A tryptophan set between two glycines marks the binding site on the target, an ecotin family protein from Flavicella. The site also includes a tyrosine, a leucine and several charged side chains, mostly basic. All structures and binding outcomes described here are computed predictions, and none has been measured experimentally.

Target sequence: MRVYITLLVSSLLILMSCTSTEESDPPAEKKFADYDLSMYPESSDTLSRYIIELPIEEDEGLFNLEIWAGKSAKVDCNKHSLAGKFNRKTVQGWGYSYYVFETDGMMMSTQMACPEENLTEKVVRSKTEHVRYNSKLPVVVYCPKNIAIEYAIWSKSATPIKAILK

Starting minibinder, 84 residues: VSILELIRRLHYYYLKMKYYARRSPRLKRLYTRYYPRTMEQISRYFRENGYDMEDFPSFLAENKGVYDFRIFRRRFLRLLRRLQ

This is the structural model for those sequences.
Amino acid sequence: MRVYITLLVSSLLILMSCTSTEESDPPAEKKFADYDLSMYPESSDTLSRYIIELPIEEDEGLFNLEIWAGKSAKVDCNKHSLAGKFNRKTVQGWGYSYYVFETDGMMMSTQMACPEENLTEKVVRSKTEHVRYNSKLPVVVYCPKNIAIEYAIWSKSATPIKAILK
Amino acid sequence: VSILELIRRLHYYYLKMKYYARRSPRLKRLYTRYYPRTMEQISRYFRENGYDMEDFPSFLAENKGVYDFRIFRRRFLRLLRRLQ
Repeated sequence: MRVYITLLVSSLLILMSCTSTEESDPPAEKKFADYDLSMYPESSDTLSRYIIELPIEEDEGLFNLEIWAGKSAKVDCNKHSLAGKFNRKTVQGWGYSYYVFETDGMMMSTQMACPEENLTEKVVRSKTEHVRYNSKLPVVVYCPKNIAIEYAIWSKSATPIKAILK
Repeated sequence: VSILELIRRLHYYYLKMKYYARRSPRLKRLYTRYYPRTMEQISRYFRENGYDMEDFPSFLAENKGVYDFRIFRRRFLRLLRRLQ
């Protein structure tokens, strides 16, 4: 006895669905996990709390997350950078990681002659911190009130490309 | 104390915290004190074995609705095999 006859009709429907879904459809909408923030410290009078929620991806090993701090300041034509670093911390008793951006607010700049004395408002950035791409957990970042957190997501090709032997 | 006993305790305390959340603030607070102590011991186990510290919290997030400890334990053992 084989139950394959009734499954043939189901197989045809499955084939039509699989064929049309993956190759010809518009890109699927990004999905996010349902994040629980209750274990993380709340913002304080001195620290803001920023939350980064990462889309769920099929192969998250193809992705990297980069975060940095930014401070608005009036600056000359030189290139400016914000001093500081991200310290990775663990919520006591929970094993969850978060980041604290620590800075004395000092900025460094190049030393070009600027032909104009005008200052312009720019976002001066810190060094970038590399963070594991893991959509199952929020990326929680604390920083001083006058600092904002920005991020970028990087991806690589799924298929490796061979180098040329010469 | 074995890692399997630690995850049994953690799972139990979590379920008690959920059960008492709308029934008894006092009992919820009691289990809220137990849970982080157990979590710290599990975190030490992961650190001592060289596992990524995010792997267990990720496991918890994926399995927060698992009421039956036998299922929870089986999935945890599967996690450990992948990490080793």

Each mutant is built on, and compared with, the best design so far, called the reference. In the starting complex, binder helix 2 lies against target G93 and W94, while helix 3 and its flanking loops meet target Y96, L137 and the charged residues.

The predicted effect of R23N+P57L on binding is favorable. Binder position 23, in a loop, makes no lasting target contact with either side chain. In helix 3, L57 rests against target Y96 and L137, as the proline did. Leucine may fill this hydrophobic patch better, and it restores a backbone amide hydrogen to the helix, although the mutations are not tested separately. Binder E54 also gains packing against target R132, while binder M39 leaves target W94. This mutant becomes the reference.

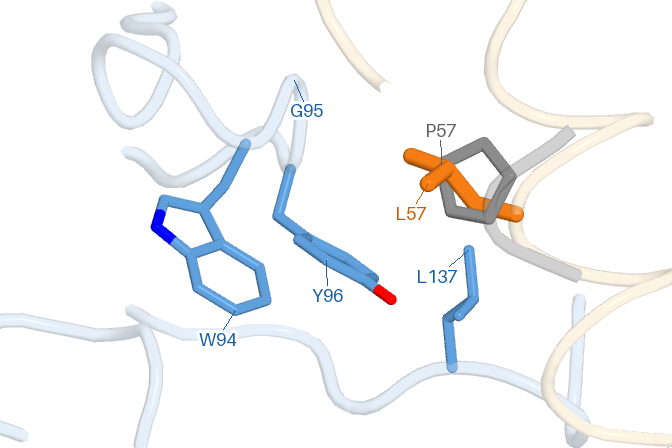
P57L with target W94, G95, Y96 and L137; in the close-ups, old side chains are gray, new ones orange and target residues blue. The close-ups each come from a single predicted structure, whose polar contacts are dashed; the text goes by what most predictions agree on, which may be fewer bonds.

D55Y+L57W, when placed in the reference, shifts predicted binding very unfavorably. The mutant cannot be placed reliably on the target, so its new contacts are unknown. Tyrosine cannot form the salt bridge from binder D55 in helix 3 to target R132, and tryptophan may be too large for the space beside target Y96 and L137.

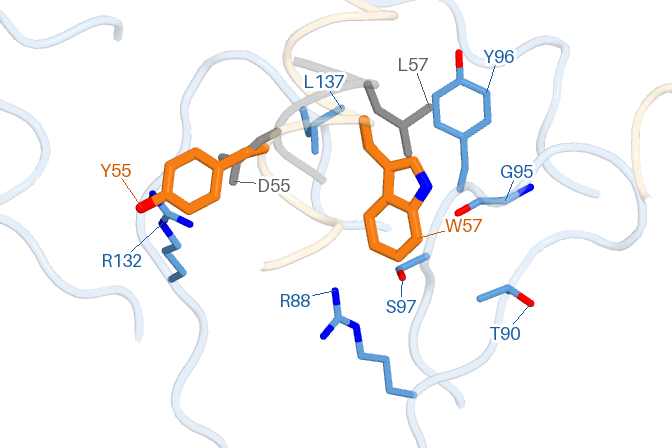
D55Y+L57W with target R88, T90, G95, Y96, S97, R132 and L137.

Relative to the reference, D52W+E62S is predicted to disfavor complex formation. Binder loop residue D52 only grazes target R132, and W52 finds no stable partner. In helix 3, E62 lies along target K136 and pairs with its charge, whereas the short, neutral serine scarcely reaches it. Losing that salt bridge is a plausible cost.

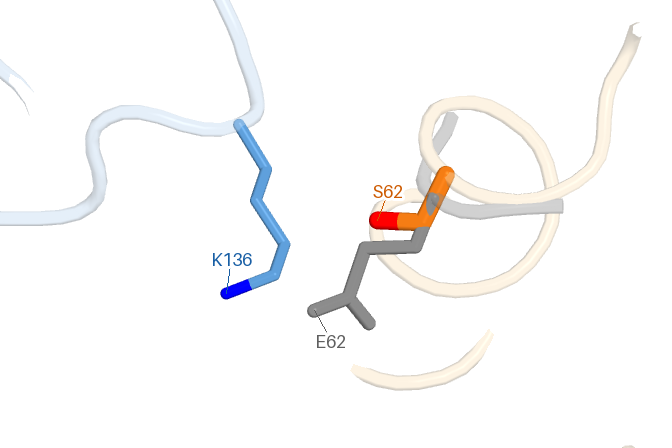
E62S with target K136.

Due to D55S+K64V, the modelled interaction is severely undermined, and no dependable binding geometry emerges. In the reference, binder D55 pairs with target R132, and binder loop residue K64 holds target D34 through a salt bridge and a hydrogen bond to its backbone. Neither replacement is charged, which suggests that one or both pairings help to position the binder.

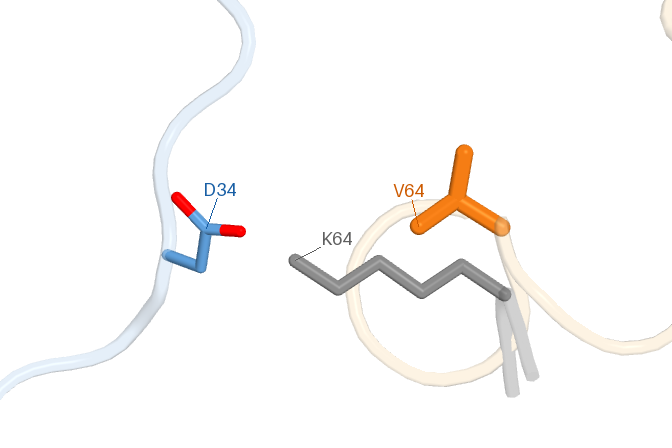
K64V with target D34.

The E54Q+S58T mutant's engagement with the target is expected to fade. In helix 3, binder E54 forms salt bridges with target R88 and R132 and a hydrogen bond with N134, while neutral Q54 merely brushes target R88, R132 and L137. T58 preserves the serine's contacts with target N134 and K136, although binder E62 loses its salt bridge to that lysine. The missing charge at position 54 is the likelier cause.

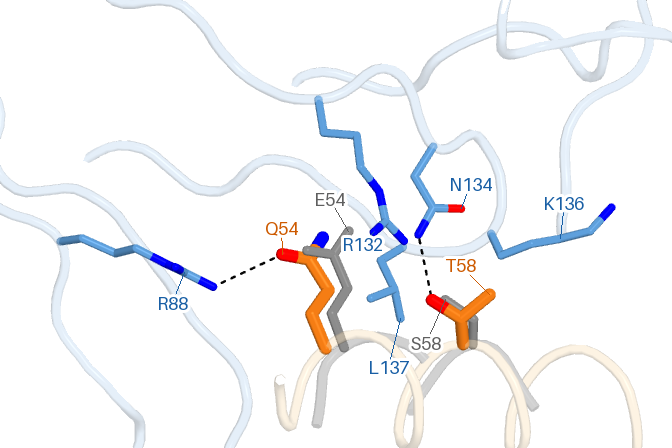
E54Q+S58T with target R88, R132, N134, K136 and L137.

E62D+K64Y is predicted to make the design bind the target worse. Though shorter, D62 retains both the packing and the salt bridge with target K136. Y64 gives up the lysine's hold on target D34 for a glancing contact with target Y96, an exchange that probably explains the decline.

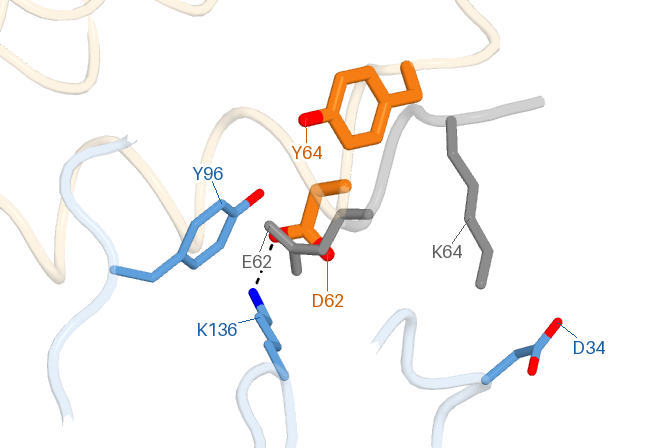
E62D+K64Y with target D34, Y96 and K136.

The computed effect of Y35D+L60Q on binding is strongly detrimental. Binder Y35 in helix 2 sits against target W94, and aspartate loses this contact. In helix 3, Q60 skims target W94 and Y96, where the leucine had no persistent contact. New packing of binder Y34 against target W94 and binder L57 against target G95 does not compensate. The lost aromatic contact may be responsible, though replacing L60 could also disturb the binder's own fold.

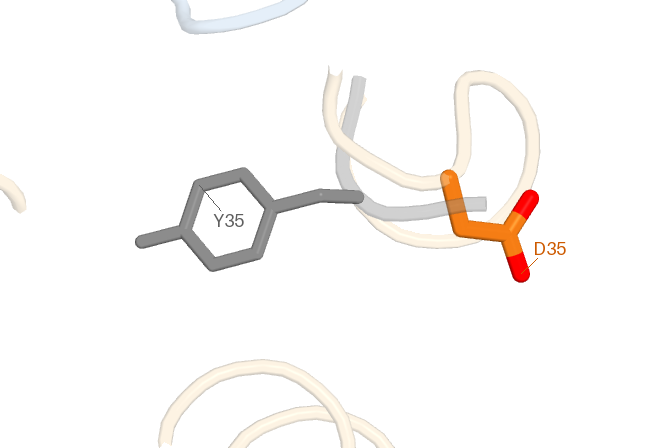
Y35D, with the old binder laid onto the new pose and no target residue close enough to be drawn.

Introduced into the reference, P36I+M53F shifts predicted binding favorably. I36 in helix 2 keeps the proline's contacts with target G93 and W94. F53 in helix 3 reaches target G95, whereas the methionine had no steady partner. Binder T32 also settles against target W94, and binder E40 against target G93. Glycine leaves its backbone accessible to a flat ring, and removing proline may regularize helix 2, so either mutation could contribute. Both are carried forward, with R23N+P57L, as the new reference.

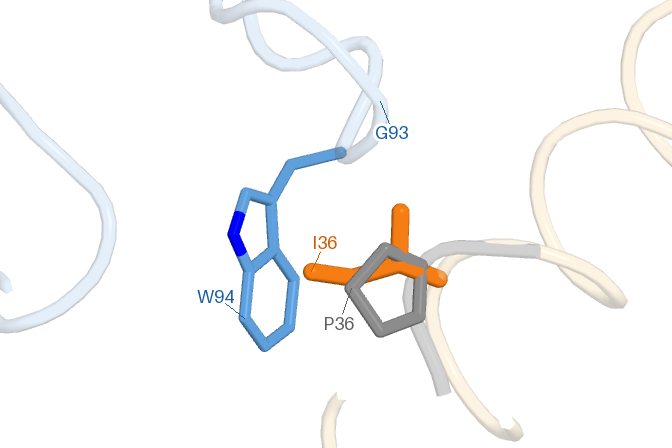
P36I with target G93 and W94.

Relative to this reference, L15Q+S43R seems to leave predicted complex formation essentially unaffected. Binder position 15 in helix 1 does not engage the target before or after. R43 in helix 2 adds a contact with target G95 that serine lacked, while binder K64 loses its salt bridge to target D34. These changes may offset each other, or both may be minor. The mutations are not retained.

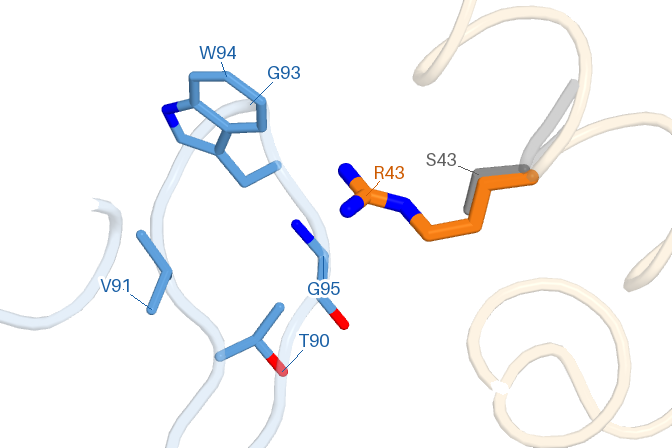
S43R with target T90, V91, G93, W94 and G95.

With E40D+E62R, the computed interaction is greatly undermined. The shorter D40 in helix 2 nearly loses touch with target G93. R62 still lies along target K136 but puts a positive charge where a negative one was, making repulsion a likely contributor. The salt bridge between binder K64 and target D34 is also lost.

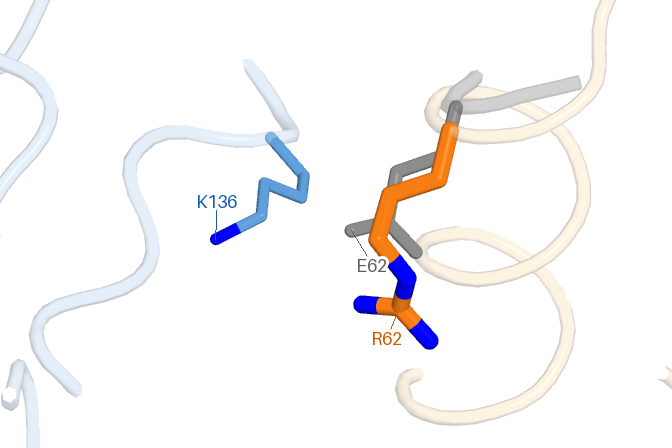
E62R with target K136.

The E54Q+D55E mutant's engagement with the target is predicted to weaken. E55 maintains the salt bridge to target R132. Q54, however, trades the glutamate's contacts with target R88, R132, N134 and L137 for hydrogen bonds to target S97 and the G95 backbone. Binder D52 and K64 also lose their salt bridges to target R132 and D34, respectively. Both mutants containing E54Q fare worse, consistent with a preference for negative charge beside the arginines.

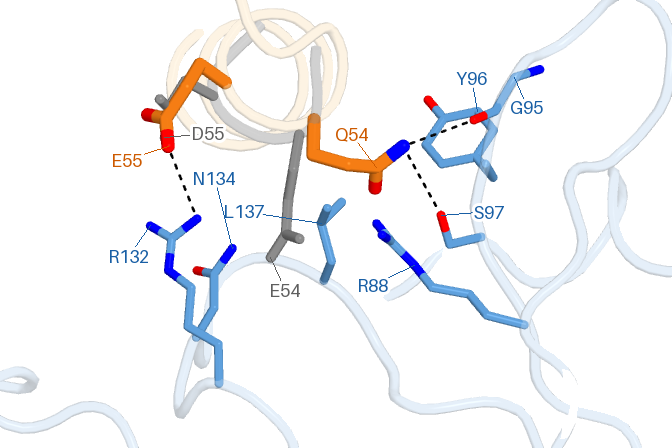
E54Q+D55E with target R88, G95, Y96, S97, R132, N134 and L137.

L57Y+E62R is expected to make the design bind much worse. Its placement is too uncertain for contacts to be assigned. Tyrosine may crowd the leucine's seat on target Y96 and L137, and arginine again reverses the charge that complements target K136.

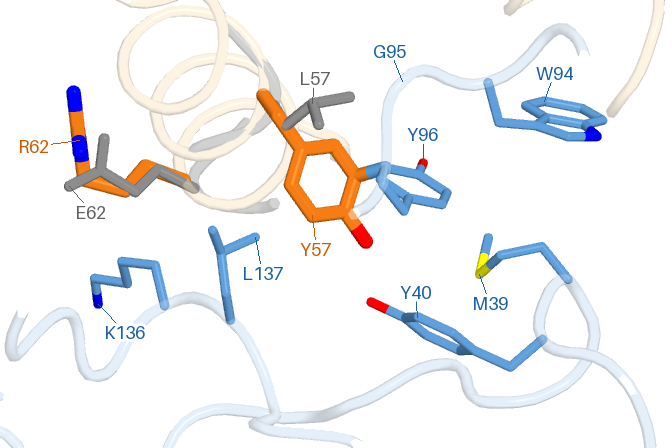
L57Y+E62R with target M39, Y40, W94, G95, Y96, K136 and L137.

The predicted effect of I36P+L57P, which restores the starting prolines at these positions, is highly detrimental. P57 still meets target Y96 and L137, but P36 keeps only target G93, and binder M39 returns to target W94. Binder T32, E40 and E54 lose their packing against target W94, G93 and R132, respectively. Because N23 and F53 remain, the result supports I36 and L57 as a pair, perhaps through better helix geometry, without separating their contributions.

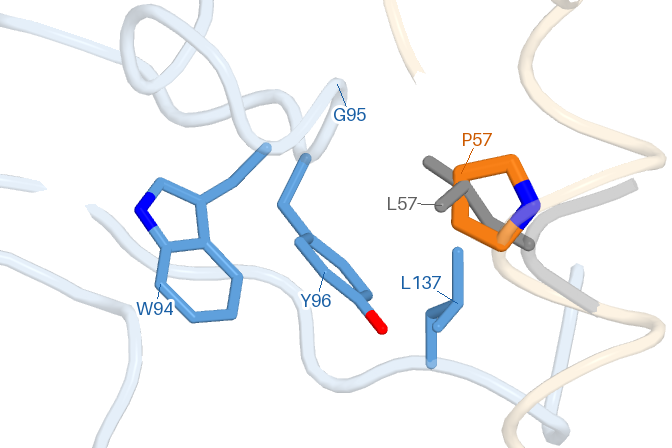
L57P with target W94, G95, Y96 and L137.

F53L+L57E, when placed in the reference, shifts modelled binding sharply for the worse and yields no trustworthy arrangement of the complex. The mutations remove the ring lying on target G95 and put a carboxylate at the position facing target Y96 and L137. Burying a charge against those hydrophobic side chains would probably be costly.

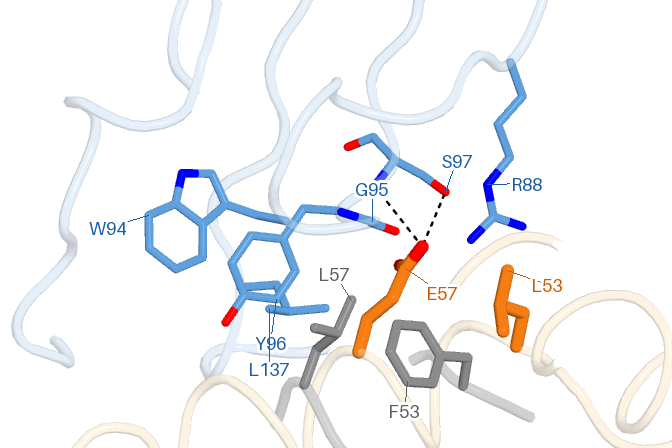
F53L+L57E with target R88, W94, G95, Y96, S97 and L137.

Compared with the reference, L57Y+K64R is predicted to strongly disfavor complex formation. No reliable contacts are available to explain this. Arginine keeps the positive charge that pairs with target D34, so suspicion falls on the bulky tyrosine. Every mutant with an aromatic residue at binder position 57 fares far worse, though each carries another mutation.

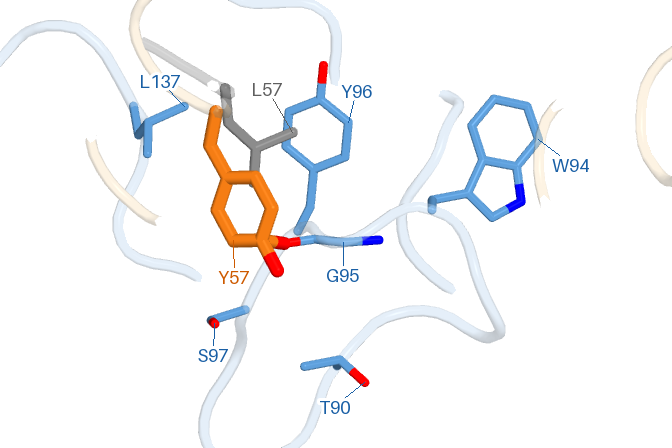
L57Y with target T90, W94, G95, Y96, S97 and L137.

The best design overall is R23N+P36I+M53F+P57L. Its predicted binding is far better than that of the starting design, and its interface is modelled with confidence.

Final sequence: VSILELIRRLHYYYLKMKYYARNSPRLKRLYTRYYIRTMEQISRYFRENGYDFEDFLSFLAENKGVYDFRIFRRRFLRLLRRLQ

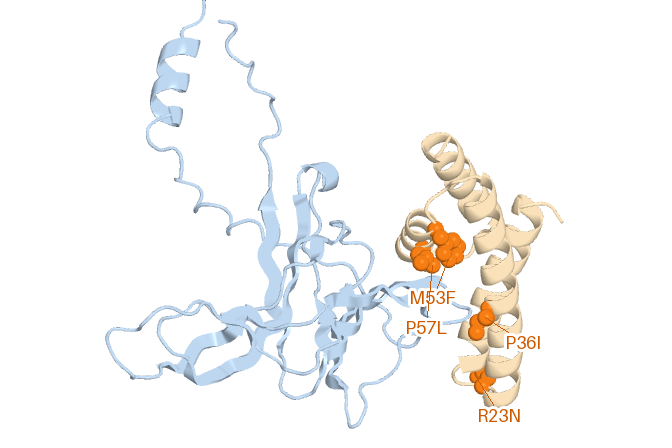
The whole final complex, with the target in pale blue, the binder in pale orange and side chains that differ from the start as orange spheres.

The predictions favor a binder that combines hydrophobic packing with complementary charges. On binder helix 2, T32, aromatic Y35 and aliphatic I36 cover target W94, while I36 and E40 meet target G93. On helix 3, the favored residues are phenylalanine at 53, over target G95, and leucine at 57, against target Y96 and L137. Acidic binder residues suit the basic part of the site: E54 pairs with target R88 and R132, D52 and D55 with R132, and E62 with K136. A small hydroxyl side chain at binder position 58 hydrogen-bonds to target N134, and lysine at 64 reaches target D34, although its salt bridge can be lost without an evident net penalty. With the caveat that all mutations come in pairs, the predictions argue against restoring prolines at 36 and 57, placing an aromatic or acidic residue at 57, removing the ring at 35, neutralizing 54, 55, 62 or 64, and setting a positive charge beside target K136.